# Nanobody variants against a Mesorhizobium host cell attachment protein

A tyrosine on a helix near the C terminus was the most distinctive residue of the site examined on this target, a host cell attachment protein from an unclassified Mesorhizobium.

Target sequence: MILNNGTLVAVTDGEKLRLFHNKGHEPHLDLIEVEDPILEVTRAGSGGRHRSSTANPDESRLREDDFAGSVAAYLNHQALEEACEHILVIADPRTLGEMRRHYQPSLNAKLVGEICKDFVKHSVESIKYAVATA

Starting nanobody (VHH): QWQLVESGGGLVQAGGSLRLSCTASGFSVSNYNMGWYRQTAGNEREWVAFILSDGILLYADSVKGRFTISRDNAKNTVYLQMNSLKPEDTAVYYCAAGRDLDEDPSWGQGTPVTVSS

Every structure here was computed, and every binding outcome was inferred from those models rather than measured. Residues were numbered sequentially along each chain, without an antibody scheme. Each design was made by mutating the parent sequence, meaning the best nanobody up to that point, and was compared with it. The first parent was the starting nanobody, which could not be placed reliably on the target.

1. L101W, in CDR3, was predicted to weaken binding. The mutation exchanged an aliphatic side chain for a larger aromatic one, but neither version had a dependable position on the target, so contacts could not explain the result. The parent sequence kept L101.

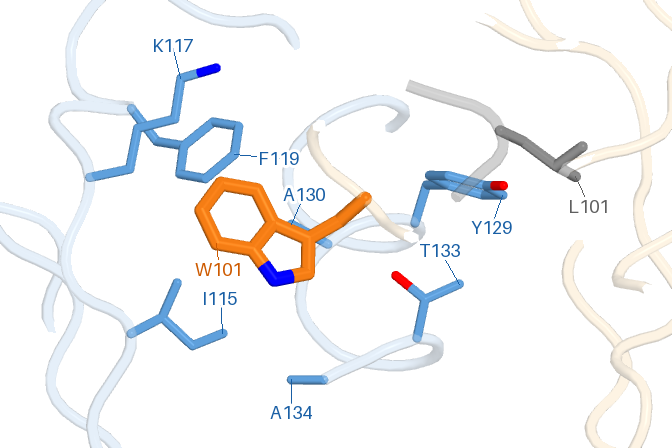
L101W near target F119, Y129 and T133, with the old binder laid onto the new pose and the old side chain in gray, the new one in orange and target residues in blue. Dashes in these pictures mark polar contacts in a single prediction; the description keeps to bonds found in a majority of the models.

2. I56L, in CDR2, was expected to reduce affinity. Leucine matched isoleucine in size but branched farther from the backbone. The complex was uncertain before and after, leaving the cause unknown, and the mutation was dropped.

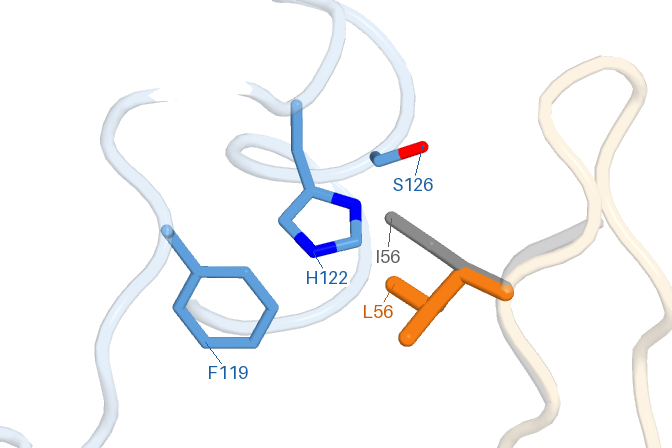
I56L with target F119, H122 and S126, the old binder laid onto the new pose.

3. With I56W at the same position, the nanobody was predicted to bind more weakly. The indole offered more hydrophobic surface, yet no trustworthy arrangement emerged from which to read contacts. I56 stayed.

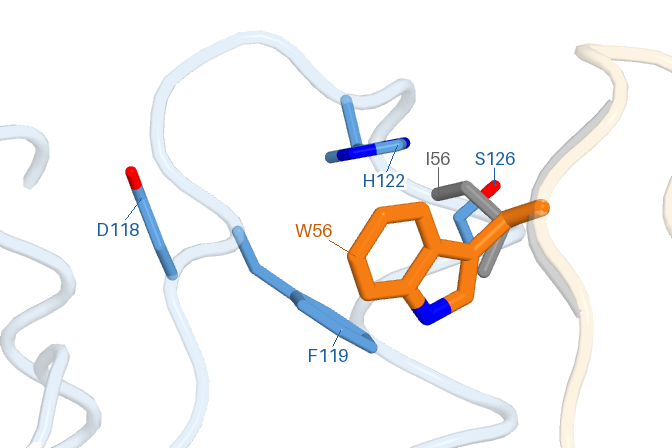
I56W with target D118, F119, H122 and S126, the old binder laid onto the new pose.

4. L58N, also in CDR2, was predicted to diminish binding. Replacing a hydrocarbon side chain with a polar amide left the binding mode unresolved, so the decline had no structural explanation. The starting nanobody remained the parent sequence.

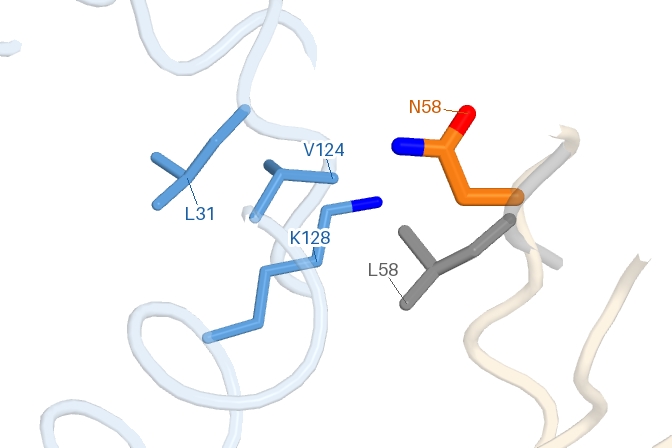
L58N with target L31, V124 and K128, the old binder laid onto the new pose.

5. L52T, in CDR2, was predicted to boost binding. The nanobody now took a well-defined position, with T52 resting against target A132. Nearby, binder I56 lay against target M1, I2 and A132, and the backbone of binder L57 hydrogen-bonded to that of target P27 and L29. The smaller threonine probably let CDR2 approach the helix in a way that leucine hindered. This design became the parent sequence.

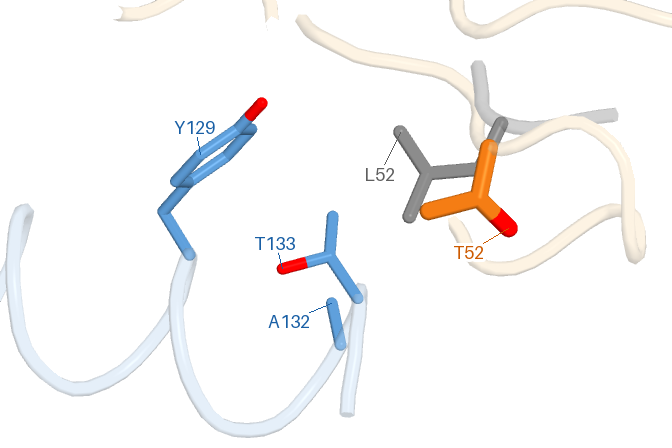
L52T with target Y129, A132 and T133.

6. T52L in CDR2, together with D100N in CDR3, was predicted to weaken binding greatly. In the parent, T52 had touched target A132 and D100 had hydrogen-bonded to target Y129, whereas the variant had no reliable placement. Restoring leucine undid the preceding mutation and was the likelier cause, although removal of the D100 charge was not tested separately. Neither mutation was kept.

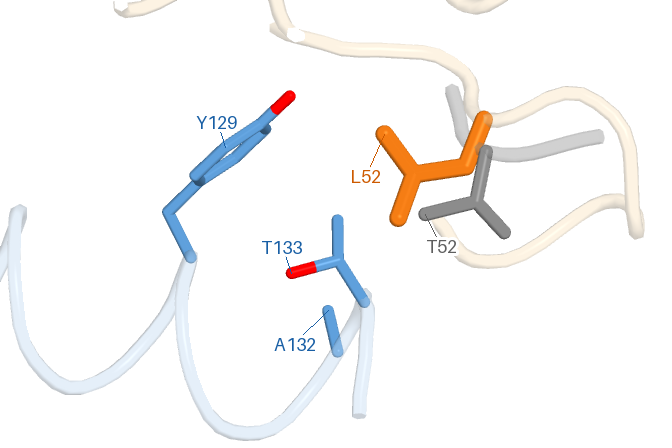
T52L with target Y129, A132 and T133.

7. I56Q was expected to reduce affinity sharply. Isoleucine had bridged target M1 and I2, at the N terminus, and A132 on the helix. With glutamine, the complex became uncertain. A flexible polar amide was probably a poor match for this nonpolar patch, and I56 was retained.

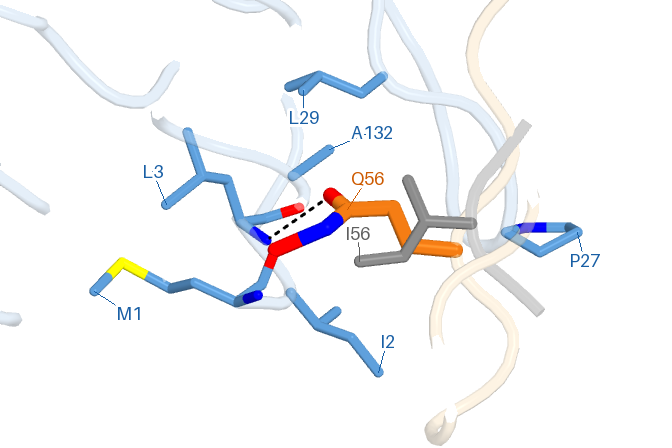
I56Q with target M1, I2, L29 and A132.

8. The CDR2 pair I56W and L57D was predicted to diminish binding severely. Alongside the hydrophobic contacts of I56, binder L57 had leaned on target P27 and H28 while pairing its backbone with target P27 and L29. The variant could not be positioned with confidence. Tryptophan may have been too bulky, or aspartate costly to shield from water, but their effects were not separable. Both were discarded.

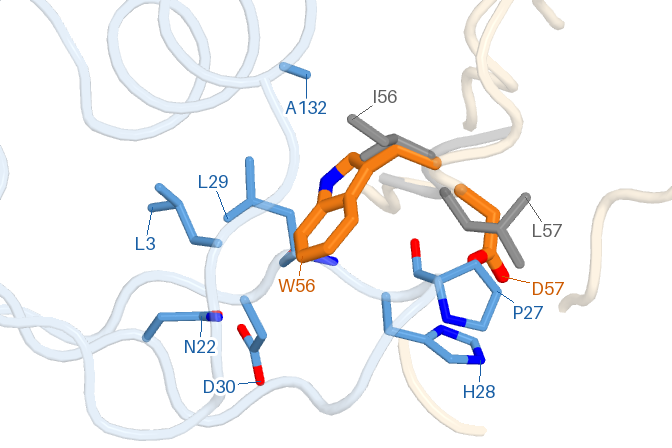
I56W and L57D with target P27, H28, L29 and A132, the variant laid onto the earlier design's pose.

9. A design carrying D54N and L57I, both in CDR2, was predicted to bind much more weakly. D54 had made no consistent contact with the target, while L57 had run along the target loop from P27 to L29. Both mutations were chemically modest, yet the binding mode was no longer defined. The contacts did not reveal why, and the parent sequence was unchanged.

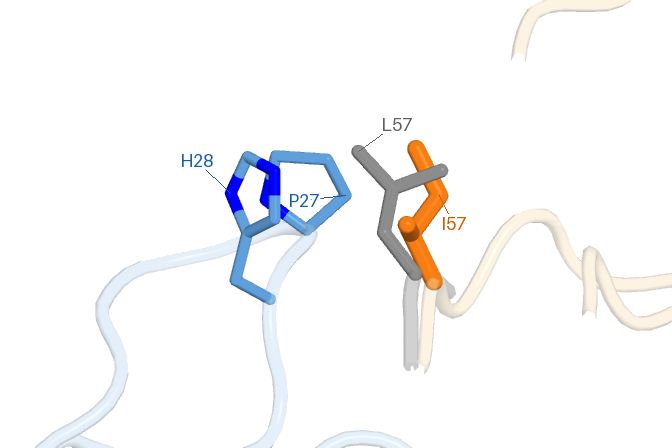
L57I with target P27 and H28.

10. Y59Q, in CDR2, was predicted to leave binding about the same. Tyrosine and glutamine each hydrogen-bonded to target K128 through their own backbone, which plausibly explained why the side chain mattered little. With no clear gain, Y59 was kept.

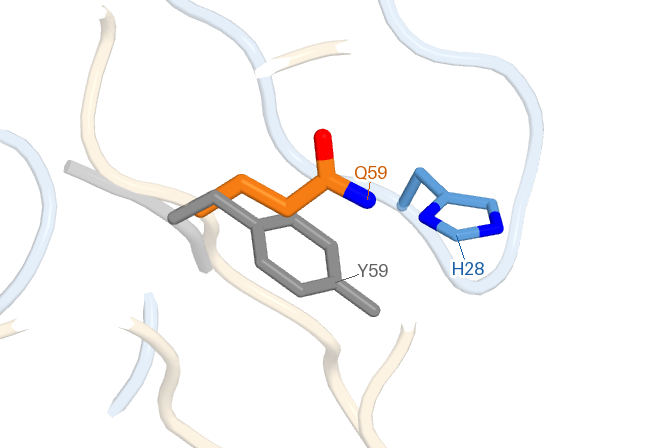
Y59Q with target H28.

11. T52I was predicted to weaken binding. Threonine had met target A132, whereas isoleucine lay against target Y129 and T133. Elsewhere, binder N33 gained a hydrogen bond to target Y129, and binder D61 came near the similarly charged target D30. Taken with the leucine results, this suggested that a larger hydrophobic side chain fitted poorly at position 52. The parent sequence kept T52.

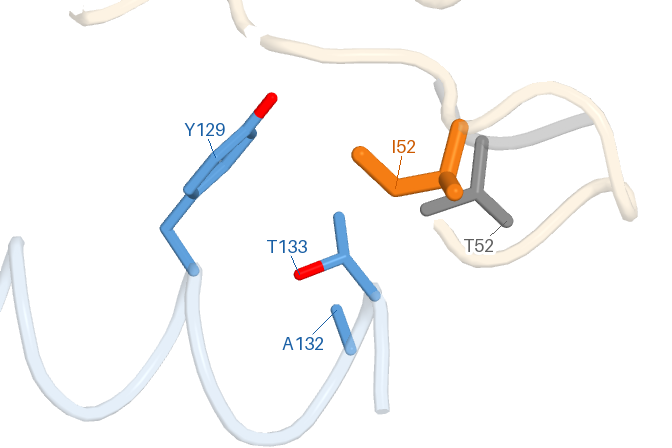
T52I with target Y129, A132 and T133.

12. L58S, in CDR2, was expected to enhance affinity greatly. Leucine had pressed against target L29, K128, Y129 and A132. Serine touched only L29 and hydrogen-bonded to its backbone. Binder W47 and F50 now met target K128, binder N33 replaced D100 as a hydrogen-bond partner of target Y129, and binder D61 was no longer near the like charge of target E125. A small hydroxyl side chain seemed to secure the loop while letting its neighbours settle against the helix. Asparagine had not helped in design 4, but it was larger and was tried before the complex was well defined. L58S joined L52T in the parent sequence.

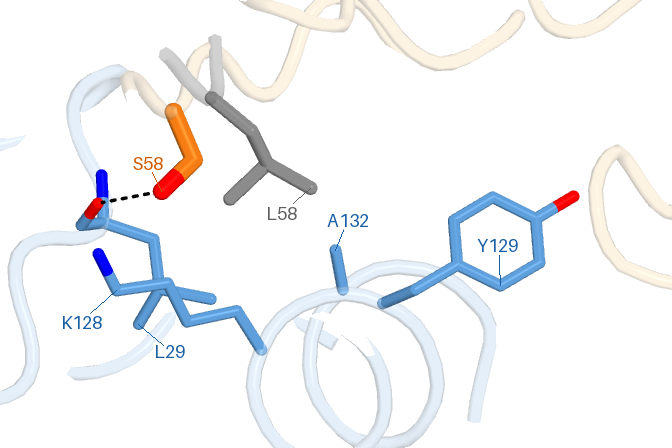
L58S with target L29, K128, Y129 and A132.

13. I56M combined with S58A was predicted to diminish binding by a wide margin. Methionine kept the contacts with target M1, I2 and A132 and also reached P27 and L29. Alanine, lacking a hydroxyl, lost the hydrogen bond to target L29 and only grazed that residue. Either mutation could have been responsible, and neither was carried forward.

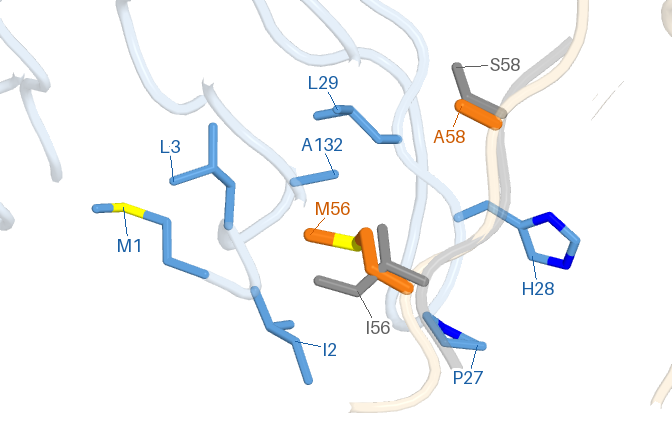
I56M and S58A with target M1, I2, P27, L29 and A132.

14. With G55R and I56L in CDR2, the nanobody was predicted to bind far more weakly. G55 had just brushed target P27, and I56 had spanned target M1, I2 and A132, but the variant had no dependable placement. The loop may have needed the backbone freedom of glycine, the shape of isoleucine, or both. The parent sequence stood.

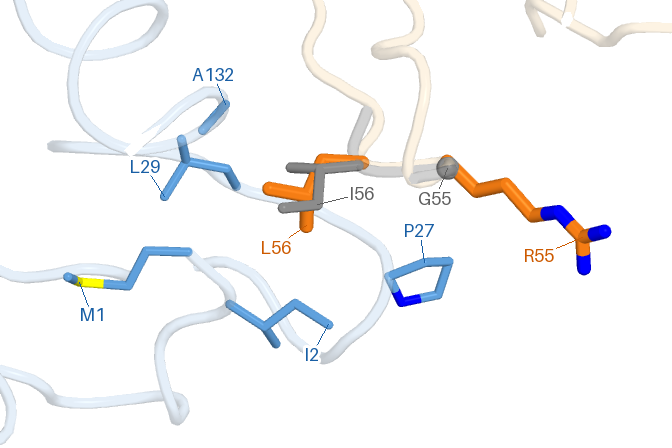
G55R and I56L with target M1, I2, P27, L29 and A132.

15. I56M alone was expected to reduce affinity steeply. Methionine held on to target I2 but lost M1 and A132. Hydrophobicity was apparently insufficient without the compact, beta-branched shape of isoleucine. Because this mutation was so costly by itself, design 13 could not establish the value of the S58 hydroxyl. I56 was retained.

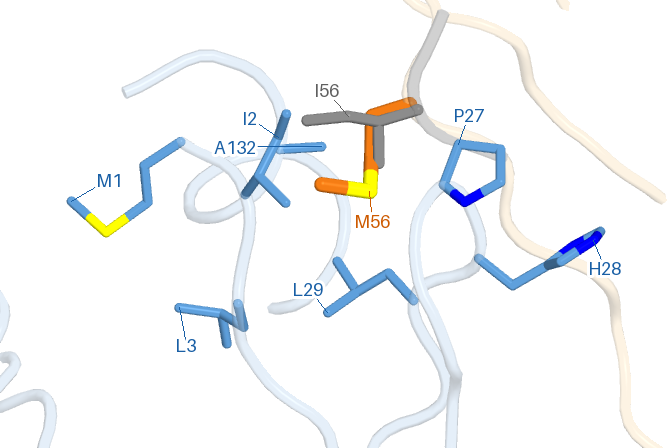
I56M with target M1, I2, P27, L29 and A132.

16. G55M in CDR2, paired with D100Y in CDR3, was predicted to weaken binding drastically. G55 and D100 had made only glancing contact with target P27 and Y129, respectively, so lost contacts hardly explained why the complex became uncertain. As in design 14, replacing glycine may have strained the CDR2 turn. Both mutations were dropped.

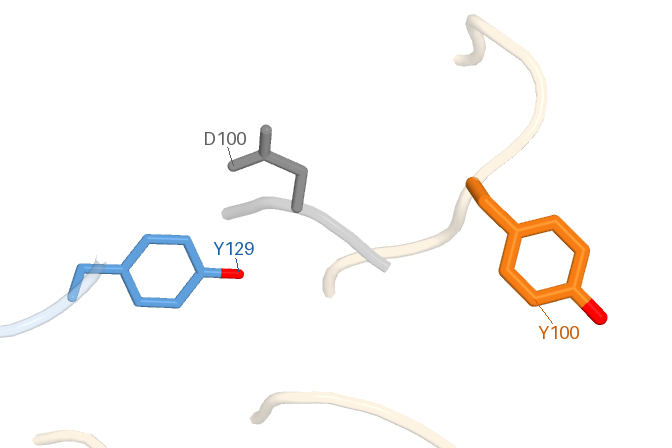
D100Y with target Y129, the variant laid onto the earlier design's pose.

17. D100W was expected to leave affinity essentially unchanged. Aspartate had skimmed target Y129, and tryptophan only skimmed Y129 and T133. Tolerance of so large a ring pointed to G55M as the likelier problem in design 16, without proving it. The parent sequence kept D100.

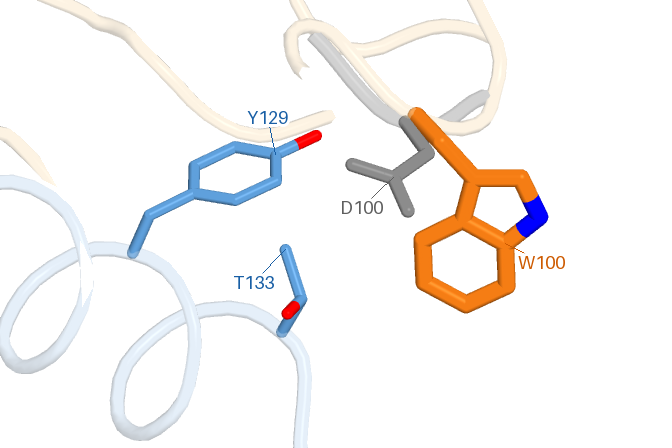
D100W with target Y129 and T133.

18. L57I in CDR2, together with D102E in CDR3, was predicted to strengthen binding. I57 preserved the backbone pairing with target P27 and L29 and still rested on H28, though no longer on P27. E102 kept the contact with target Y129 and stayed near the like charge of target E125, but it also touched and hydrogen-bonded to target S126. The longer reach of glutamate offered a plausible explanation, although neither mutation was tested alone. Both were carried forward.

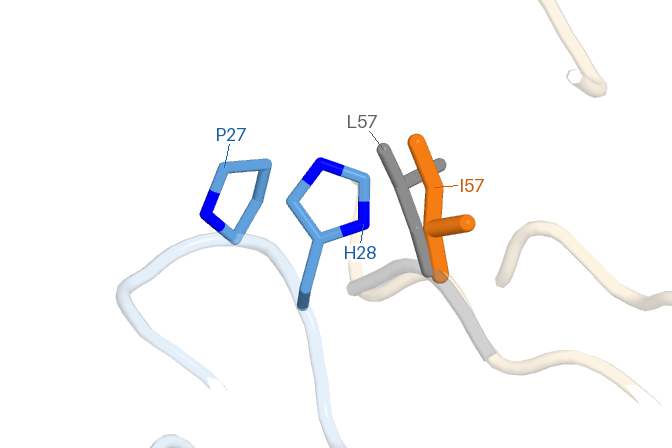
L57I with target P27 and H28.

Design 18 was the best overall, carrying L52T, L57I, L58S and D102E. Its interface was modelled with confidence, and it was predicted to bind far more tightly than the starting nanobody.

Final sequence: QWQLVESGGGLVQAGGSLRLSCTASGFSVSNYNMGWYRQTAGNEREWVAFITSDGIISYADSVKGRFTISRDNAKNTVYLQMNSLKPEDTAVYYCAAGRDLEEDPSWGQGTPVTVSS

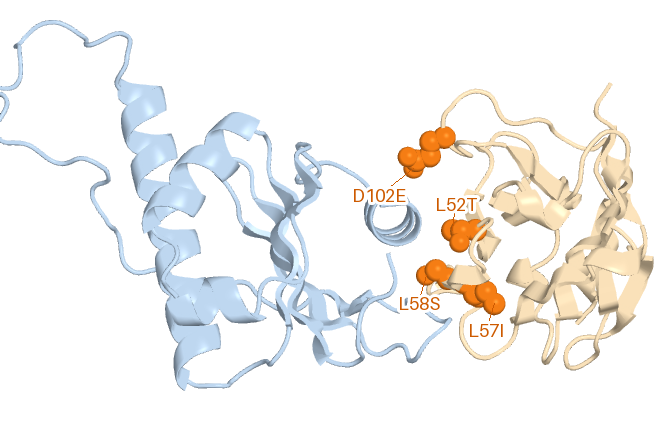
The whole final complex, with the target in pale blue, the binder in pale orange and the side chains that differ from the start as orange spheres.

Against this target, the predictions favored a CDR2 that bridged the target's N terminus, its P27 to L29 loop and its C-terminal helix. Small hydroxyl side chains did best at binder positions 52 and 58, with threonine against target A132 and serine bonded to the backbone of target L29. Position 56 favored isoleucine, which spanned target M1, I2 and A132. Positions 57 and 59 hydrogen-bonded through their backbones and allowed some variation: leucine or isoleucine could maintain the pairing at 57, and tyrosine or glutamine served at 59.

Around that core, the favored design surrounded target Y129 with binder N33, F50, L101 and E102, the glutamate also reaching target S126. The aromatic rings of binder W47 and F50 lay against target K128, while framework residues D61 and K64 formed salt bridges with target K128 and D30, respectively. Like charges remained close between binder D61 and target D30 and between binder E102 and target E125. Binder position 100 appeared to contribute little once S58 was present.

The predictions argued against leucine or isoleucine at binder position 52, leucine or asparagine at 58, and every replacement tried for I56. More tentatively, since the evidence came from paired mutations or uncertain complexes, they favored keeping D54, G55 and L101 and avoiding aspartate at 57.